Mutating a minibinder against GldH

The target is the gliding motility lipoprotein GldH from Bacteroidota.

Target sequence: MKLSIHHPNKTANLFTLGSFLLSLLLTSCDLNTGVFEKNVAIPGHQWESSFKPEITFDVQDTTALYNVYLVLRHTDAYNFNNIWIRATVQEPGSAEAKNQQYDLALATNQSGWLGTAMDDIYETRLLIQPQTKFRKTGEYHFTIEQLMREDPLKNVLNAGIRVEKIK

Starting binder: MSEEMREALERLRERIEELERMAEATGMAENVARLRRRFDEFAAEAERLDEEEFWRRYRPLKKIGGFYRSRARYILRRLAEQ

This is the structural model for those sequences.
Amino acid sequence: MKLSIHHPNKTANLFTLGSFLLSLLLTSCDLNTGVFEKNVAIPGHQWESSFKPEITFDVQDTTALYNVYLVLRHTDAYNFNNIWIRATVQEPGSAEAKNQQYDLALATNQSGWLGTAMDDIYETRLLIQPQTKFRKTGEYHFTIEQLMREDPLKNVLNAGIRVEKIK
Amino acid sequence: MSEEMREALERLRERIEELERMAEATGMAENVARLRRRFDEFAAEAERLDEEEFWRRYRPLKKIGGFYRSRARYILRRLAEQ
Repeated sequence: MKLSIHHPNKTANLFTLGSFLLSLLLTSCDLNTGVFEKNVAIPGHQWESSFKPEITFDVQDTTALYNVYLVLRHTDAYNFNNIWIRATVQEPGSAEAKNQQYDLALATNQSGWLGTAMDDIYETRLLIQPQTKFRKTGEYHFTIEQLMREDPLKNVLNAGIRVEKIK
Repeated sequence: MSEEMREALERLRERIEELERMAEATGMAENVARLRRRFDEFAAEAERLDEEEFWRRYRPLKKIGGFYRSRARYILRRLAEQ
């Protein structure tokens, strides 16, 4: 899913070799990240509880450990110091999805906003599944549902999933 | 100290002054006073800090100020709705 990359004629061999080496560099950078991230835009920056971002992640290495994060982008006008979330995960070939609820901190009185700031926008990566294995190859389906009493929940720009391979 | 650093320091000072004006009405006086003390300590040292250390000291205060402003404004809106 993401994008960070030639024979018997002497002239053609030199040109194709140069293109091939450049292609290998680009391909190697893209293929060696070990990170998947997808963020879904929240319509109008007002997150209705009925709007449930969906993210899919394809797993090919079932022997590795991964960290799974909820990724949230919000403005400095976000009203609360936390967010209640329900995350669901459906494994490849499974008819049922597992869900878990999280009370995730976005700020504390001691530290303020916990996310990384860009101007007045904060991005927080909230570890929800540390050092986990994905036991099956294939496509995993995540959904994210906001469970706050404010509905629509204002001042949320994006919600997403980040998956990092650990070594 | 660079112009960018001076502007950031000024913006943070202004933010804290705004919070101080709202502190009694919002019940945040103790929190804002603590932020002010940390800011004054940073500001007193700011000209002697190299750029990396300046931003390392600045960012935590900006994050606190930003959250306090959001919280204070939310409280005032709720009070105005009564």

Every structure and every change in binding described here is a computer prediction, with nothing measured in the lab.

Round 1 makes R71Q in the binder's third helix, where Arg71 hydrogen-bonds to the target's Asn109. The change increases predicted affinity. Gln71 bonds to the backbone of the target's Asn79 instead, so a shorter, neutral side chain may sit more comfortably between these loops. This variant becomes the reference, the best design so far, on which new mutations are made and judged.

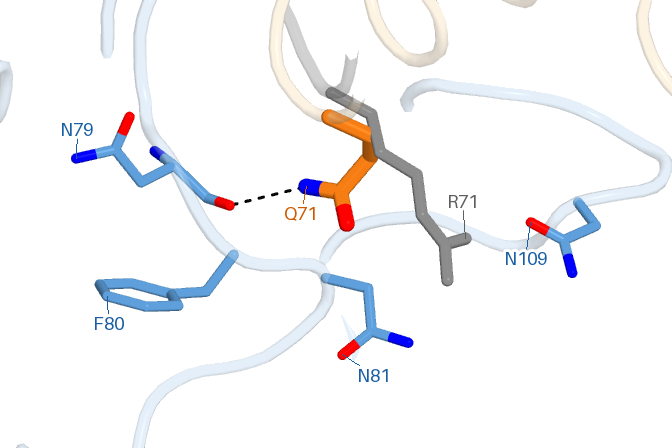
R71Q, with the old side chain in gray, the new one in orange, and target residues Asn79, Phe80, Asn81 and Asn109 in blue. Here and below, any dashes link polar atoms that lie close in one sampled model; the text goes by what most predictions agree on, which may be fewer bonds.

Round 2 tries F67D. The binder's Phe67, also in helix 3, nestles against the target's Asn81, Ala107, Thr108, Gly112 and Trp113. The variant shows a large loss of predicted affinity. Asp67 finds no lasting partner and the binder docks differently, probably because a small, charged group cannot replace a ring in this pocket. Phe67 stays.

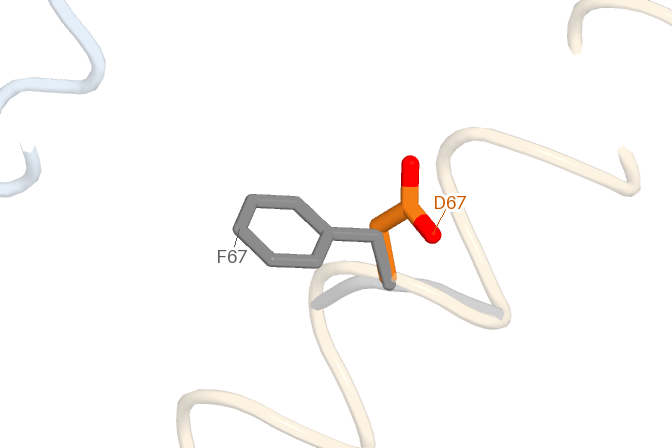
F67D, with the old binder laid onto the new pose and no target residue close enough to draw.

Round 3 pairs P60S with Y68Q in helix 3. Pro60 only grazes the target's Ser111, while Tyr68 rests on the target's Asn109 and hydrogen-bonds to its backbone. The modeled complex suggests that binding is about unchanged. Ser60 remains at the fringe, Gln68 lets go of Asn109, and the binder's Lys62 loses a hydrogen bond to the target's Tyr122. The tyrosine's contacts look dispensable here, unless one mutation offsets the other. Neither is kept.

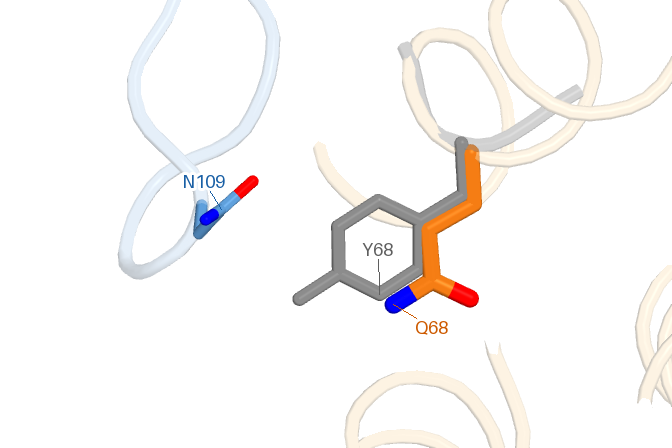
Y68Q beside the target's Asn109.

Round 4 combines K62H and Q71L. In helix 3, Lys62 forms a salt bridge with the target's Asp120 and hydrogen-bonds to its Tyr122 and Asp119 backbone; Gln71 bonds to the target's Asn79 backbone. The pair is predicted to hinder binding severely, and is dropped. His62 keeps only the Asp119 bond and Leu71 disengages, though the binder's Ser70 gains a bond to the target's Asp76 backbone. Lost polar contacts at either position could be responsible.

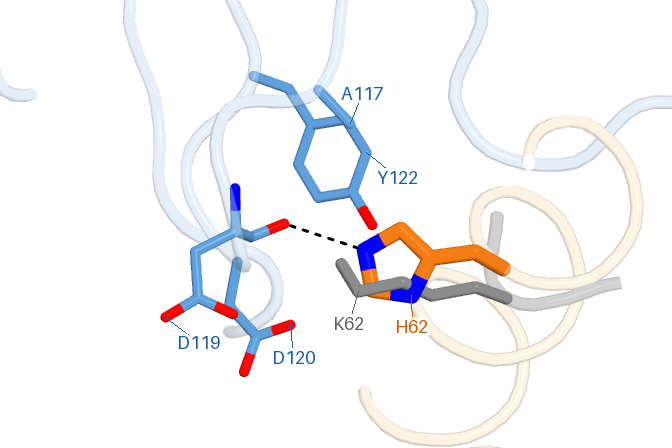
K62H with target residues Ala117, Asp119, Asp120 and Tyr122.

Round 5 makes I16V and P60A. Ile16, in helix 1, has no regular contact with the target, and Pro60 brushes the target's Ser111. Together the changes raise predicted affinity, and both enter the reference. The contacts do not explain why: neither residue gains any, and the binder's Lys62 loses its bond to the target's Tyr122. One possibility is that replacing proline with helix-friendly alanine steadies helix 3.

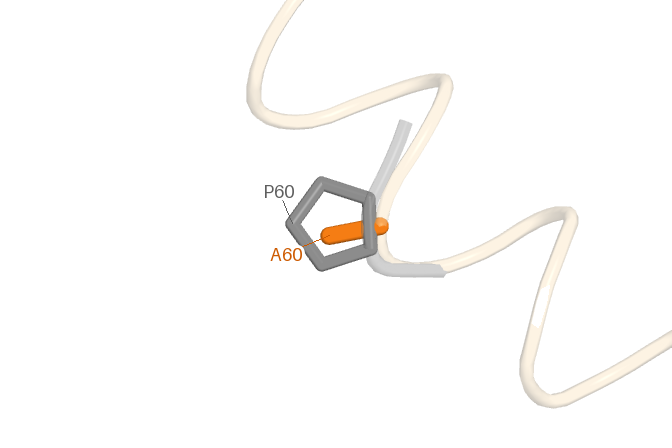
P60A, with no target residue near enough to draw.

Round 6 tests F67M with Y74E. Phe67 occupies its pocket, and Tyr74, further along helix 3, lies against the target's Asn79 and Phe80. Predicted affinity falls steeply, and the reference stands. The binder can no longer be placed reliably, so the new contacts are unknown. Removing two aromatic rings plausibly costs too much packing, but this pair alone cannot apportion the blame.

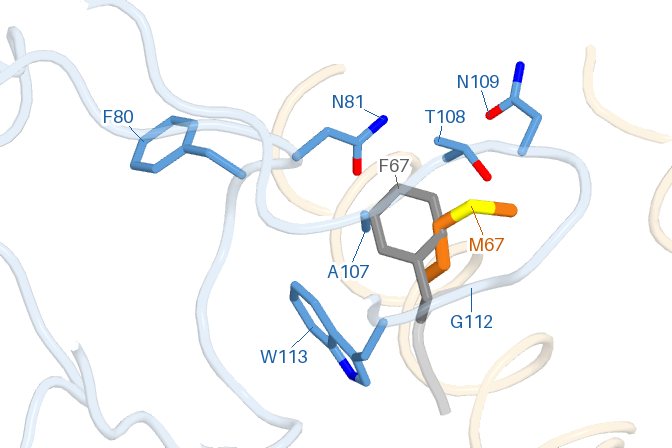
F67M among target residues including Asn81, Ala107, Thr108, Gly112 and Trp113.

Round 7 makes D50G in a binder loop, where Asp50 has no stable target partner. The modeled complex suggests essentially the same binding as the reference. Gly50 has no partner either, and the loop seems to tolerate losing a charge and gaining flexibility. The mutation is not carried forward.

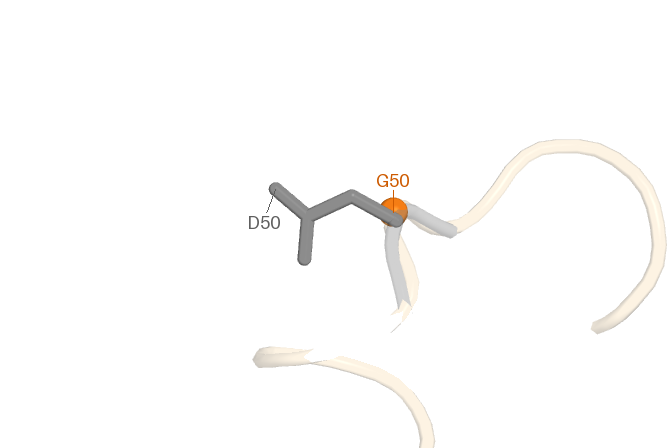
D50G, with no target residue within drawing range.

Round 8 takes Y74E alone, replacing the ring that leans on the target's Asn79 and Phe80. For this binder, the mutation is predicted to hinder binding, so Tyr74 stays. Glu74 still touches Asn79 but loses Phe80, whose nonpolar ring likely prefers an aromatic neighbor to a carboxylate. The loss is smaller than in round 6, suggesting that F67M added harm there.

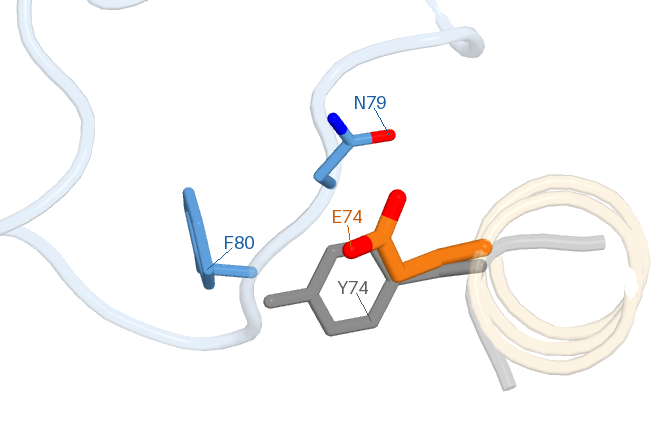
Y74E beside the target's Asn79 and Phe80.

Round 9 combines K63H and Y68A. Lys63, in helix 3, shares a backbone-to-backbone hydrogen bond with the target's Trp113, bonds to its Gly115 backbone and touches its Tyr122. Tyr68 holds the target's Asn109. The changes sharply decrease predicted affinity and are discarded. His63 keeps the backbone pairing, adds a bond to the Trp113 backbone and touches the target's Ala117 and Tyr122, but loses Gly115. Ala68 loses Asn109. Lysine's reach to Gly115 may matter, although shrinking residue 68 could also contribute.

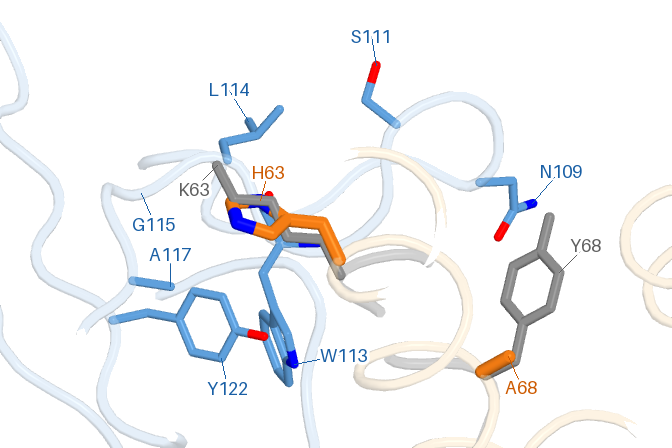
K63H and Y68A with target residues including Asn109, Trp113, Gly115, Ala117 and Tyr122.

Round 10 makes G66S in helix 3, where Gly66 only skims the target's Asp76 and Trp113. The variant gains predicted affinity and becomes the reference. Ser66 hydrogen-bonds to Trp113, so its small hydroxyl appears to put spare room to use. Replacing glycine may also stiffen the helix.

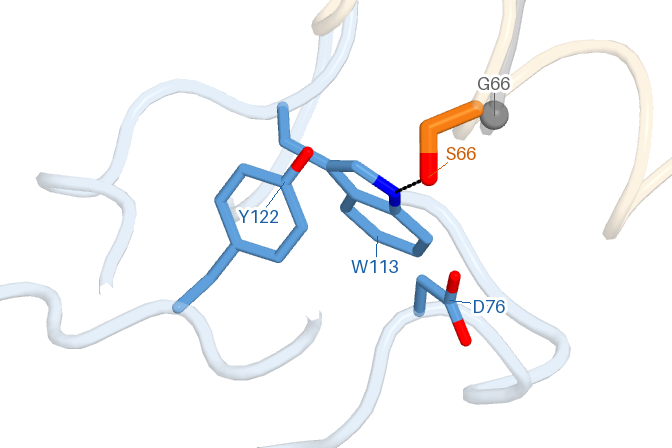
G66S with target residues Asp76, Trp113 and Tyr122.

Round 11 tries R34K in helix 2, where Arg34 makes no persistent target contact. In the modeled complex, binding is neither tighter nor looser to any clear degree. Lys34 also stays off the interface and preserves the positive charge, which probably explains the tolerance. The reference keeps Arg34.

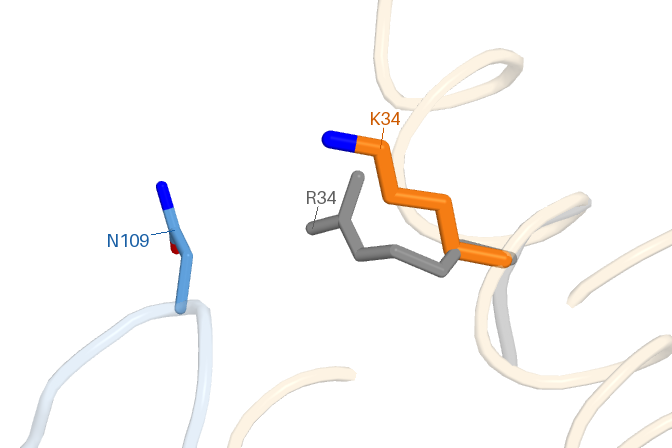
R34K with the target's Asn109.

Round 12 pairs R38T with Y68W. Arg38, in helix 2, lightly touches the target's Gln110, and Tyr68 sits on its Asn109. The pair is expected to hinder binding greatly, and is set aside. Thr38 makes no lasting contact, while Trp68 preserves both the packing and the hydrogen bond at Asn109. Nearby, however, the binder's Ile64 loses the target's Gln110 and Gly112, and Phe67 loses the target's Thr108. The bulkier ring may nudge helix 3 away from this loop, or Arg38 may have supported the fit.

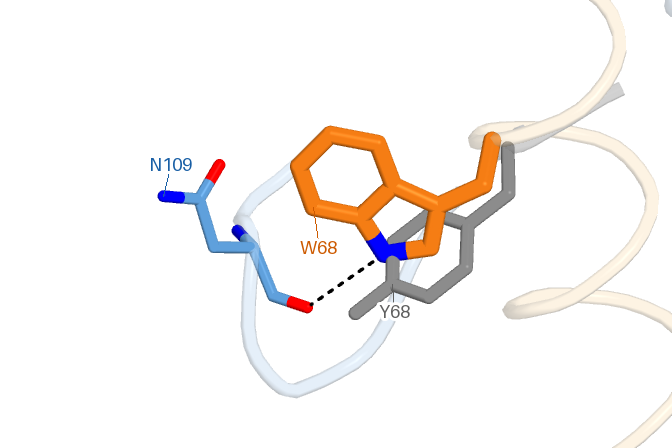
Y68W beside the target's Asn109.

Round 13 makes R77Y near the end of helix 3, where Arg77 hydrogen-bonds to the target's Asn79. The change does not appreciably alter predicted affinity. Tyr77 has no consistent target contact, so this peripheral bond seems to contribute little. Arg77 remains.

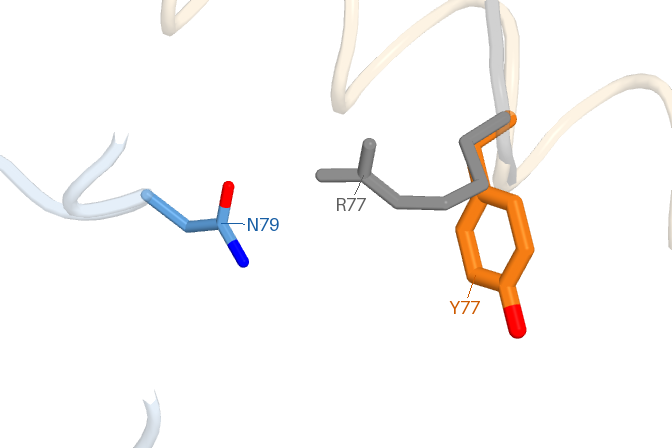
R77Y beside the target's Asn79.

Round 14 tests V16I, restoring the original residue at a helix 1 position that does not engage the target. Predicted affinity is on a par with the reference, which keeps Val16. Ile16 makes no regular contact either. Since the two look interchangeable, P60A is the likelier source of the gain in round 5.

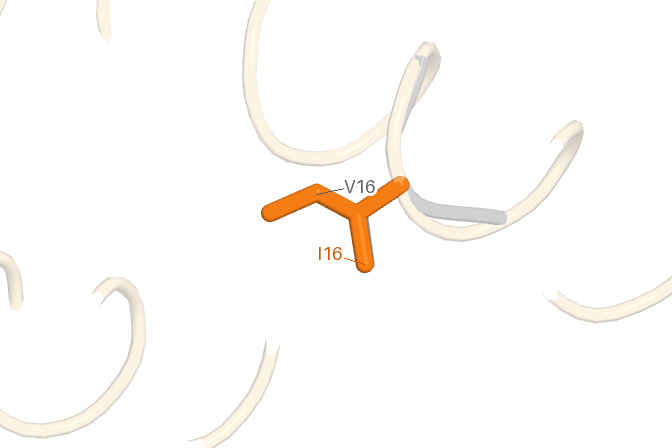
V16I, with no target residue close enough to show.

Round 15 tries F67Y on the binder ring cradled by the target's Asn81, Ala107, Thr108, Gly112 and Trp113. The modeled complex suggests little change in binding. Tyr67 meets the same residues, so the pocket apparently values the six-membered ring and accepts a hydroxyl without rewarding it. Phe67 is retained.

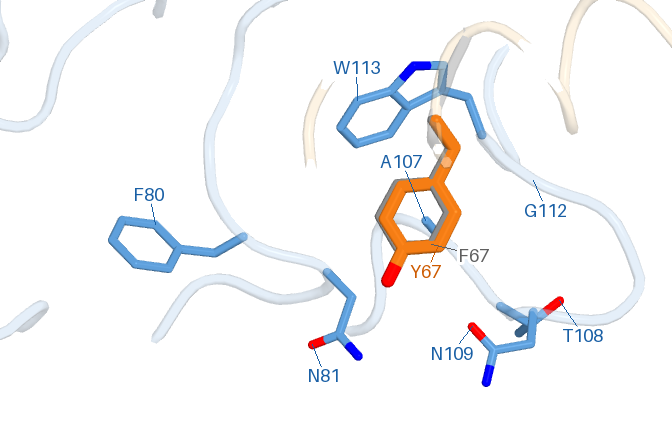
F67Y among target residues including Asn81, Ala107, Thr108, Gly112 and Trp113.

Round 16 combines F67W and S70D. Phe67 fills its pocket, while Ser70, one helical turn along, tucks against the target's Ala77 and hydrogen-bonds to the backbone of Ala77 and Tyr78. The pair is predicted to hinder binding badly, and neither mutation is kept. No dependable bound arrangement emerges. Tryptophan may be too large for the pocket, and aspartate cannot donate a hydrogen bond as serine does, but neither effect is isolated.

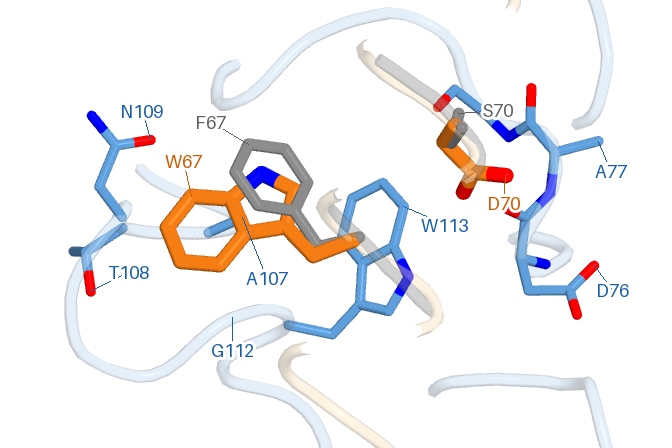
F67W and S70D laid onto the earlier design's pose, with target residues including Asp76, Ala77, Tyr78, Ala107 and Trp113.

Round 17 makes K63Q and R77I. Lys63 bonds to the target's backbone at Trp113 and Gly115, and Arg77 to the target's Asn79. The changes decrease predicted affinity and are not adopted. Gln63 keeps the backbone pairing, adds a bond to the Trp113 backbone and touches the target's Tyr122, but gives up Gly115; Ile77 loses Asn79. Because losing the Asn79 bond was tolerated in round 13, suspicion falls on K63Q, which drops the same Gly115 bond as K63H.

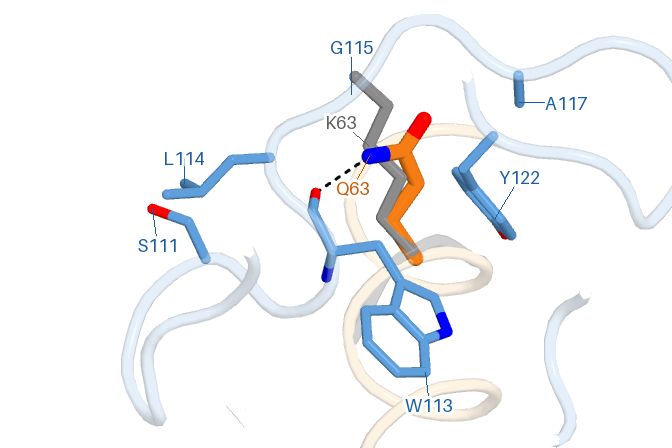
K63Q with target residues including Trp113, Gly115 and Tyr122.

The best design overall is the reference from round 10, carrying I16V, P60A, G66S and R71Q. Its interface is modeled with confidence, and it is predicted to bind far better than the starting binder.

Final binder: MSEEMREALERLRERVEELERMAEATGMAENVARLRRRFDEFAAEAERLDEEEFWRRYRALKKIGSFYRSQARYILRRLAEQ

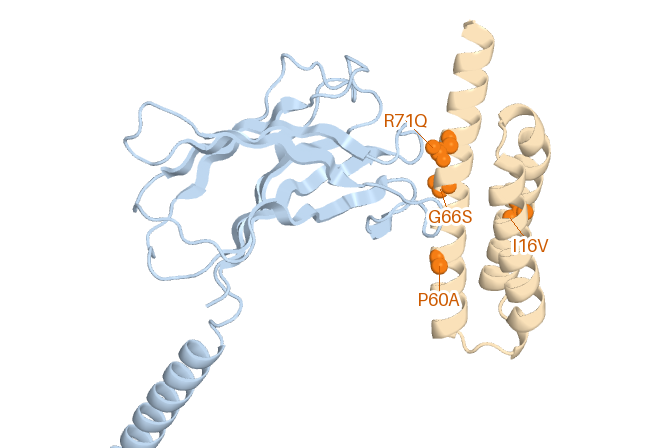
The final complex, with the target in pale blue, the binder in pale orange, and side chains that differ from the start as orange spheres.

The predictions favor a binder that lays one helix against GldH's loops, anchored by aromatic rings. Binder position 67 suits phenylalanine or tyrosine in the pocket beside the target's Trp113, and Tyr74 covers the target's Asn79 and Phe80. Small hydrogen-bonding side chains fit alongside: Ser66 for the target's Trp113, and Ser70 for its Ala77 and Tyr78 backbone. Lys63 reaches the target's Gly115, and Ile64 lies along its Gln110 to Gly112 stretch, though positions 63 and 70 were changed only in pairs and 64 never. Glutamine is favored over arginine at 71, even though its Asn79 bond is not among the final contacts, and alanine probably over proline at 60. Positions 16, 34, 50 and 77 tolerate the single mutations tried.

The predictions argue against acidic residues at binder positions 67 and 74. With less certainty, since the evidence comes from paired mutations, they also disfavor methionine or tryptophan at 67, aspartate at 70, leucine at 71, alanine or tryptophan at 68, threonine at 38, and replacing the lysines at 62 and 63.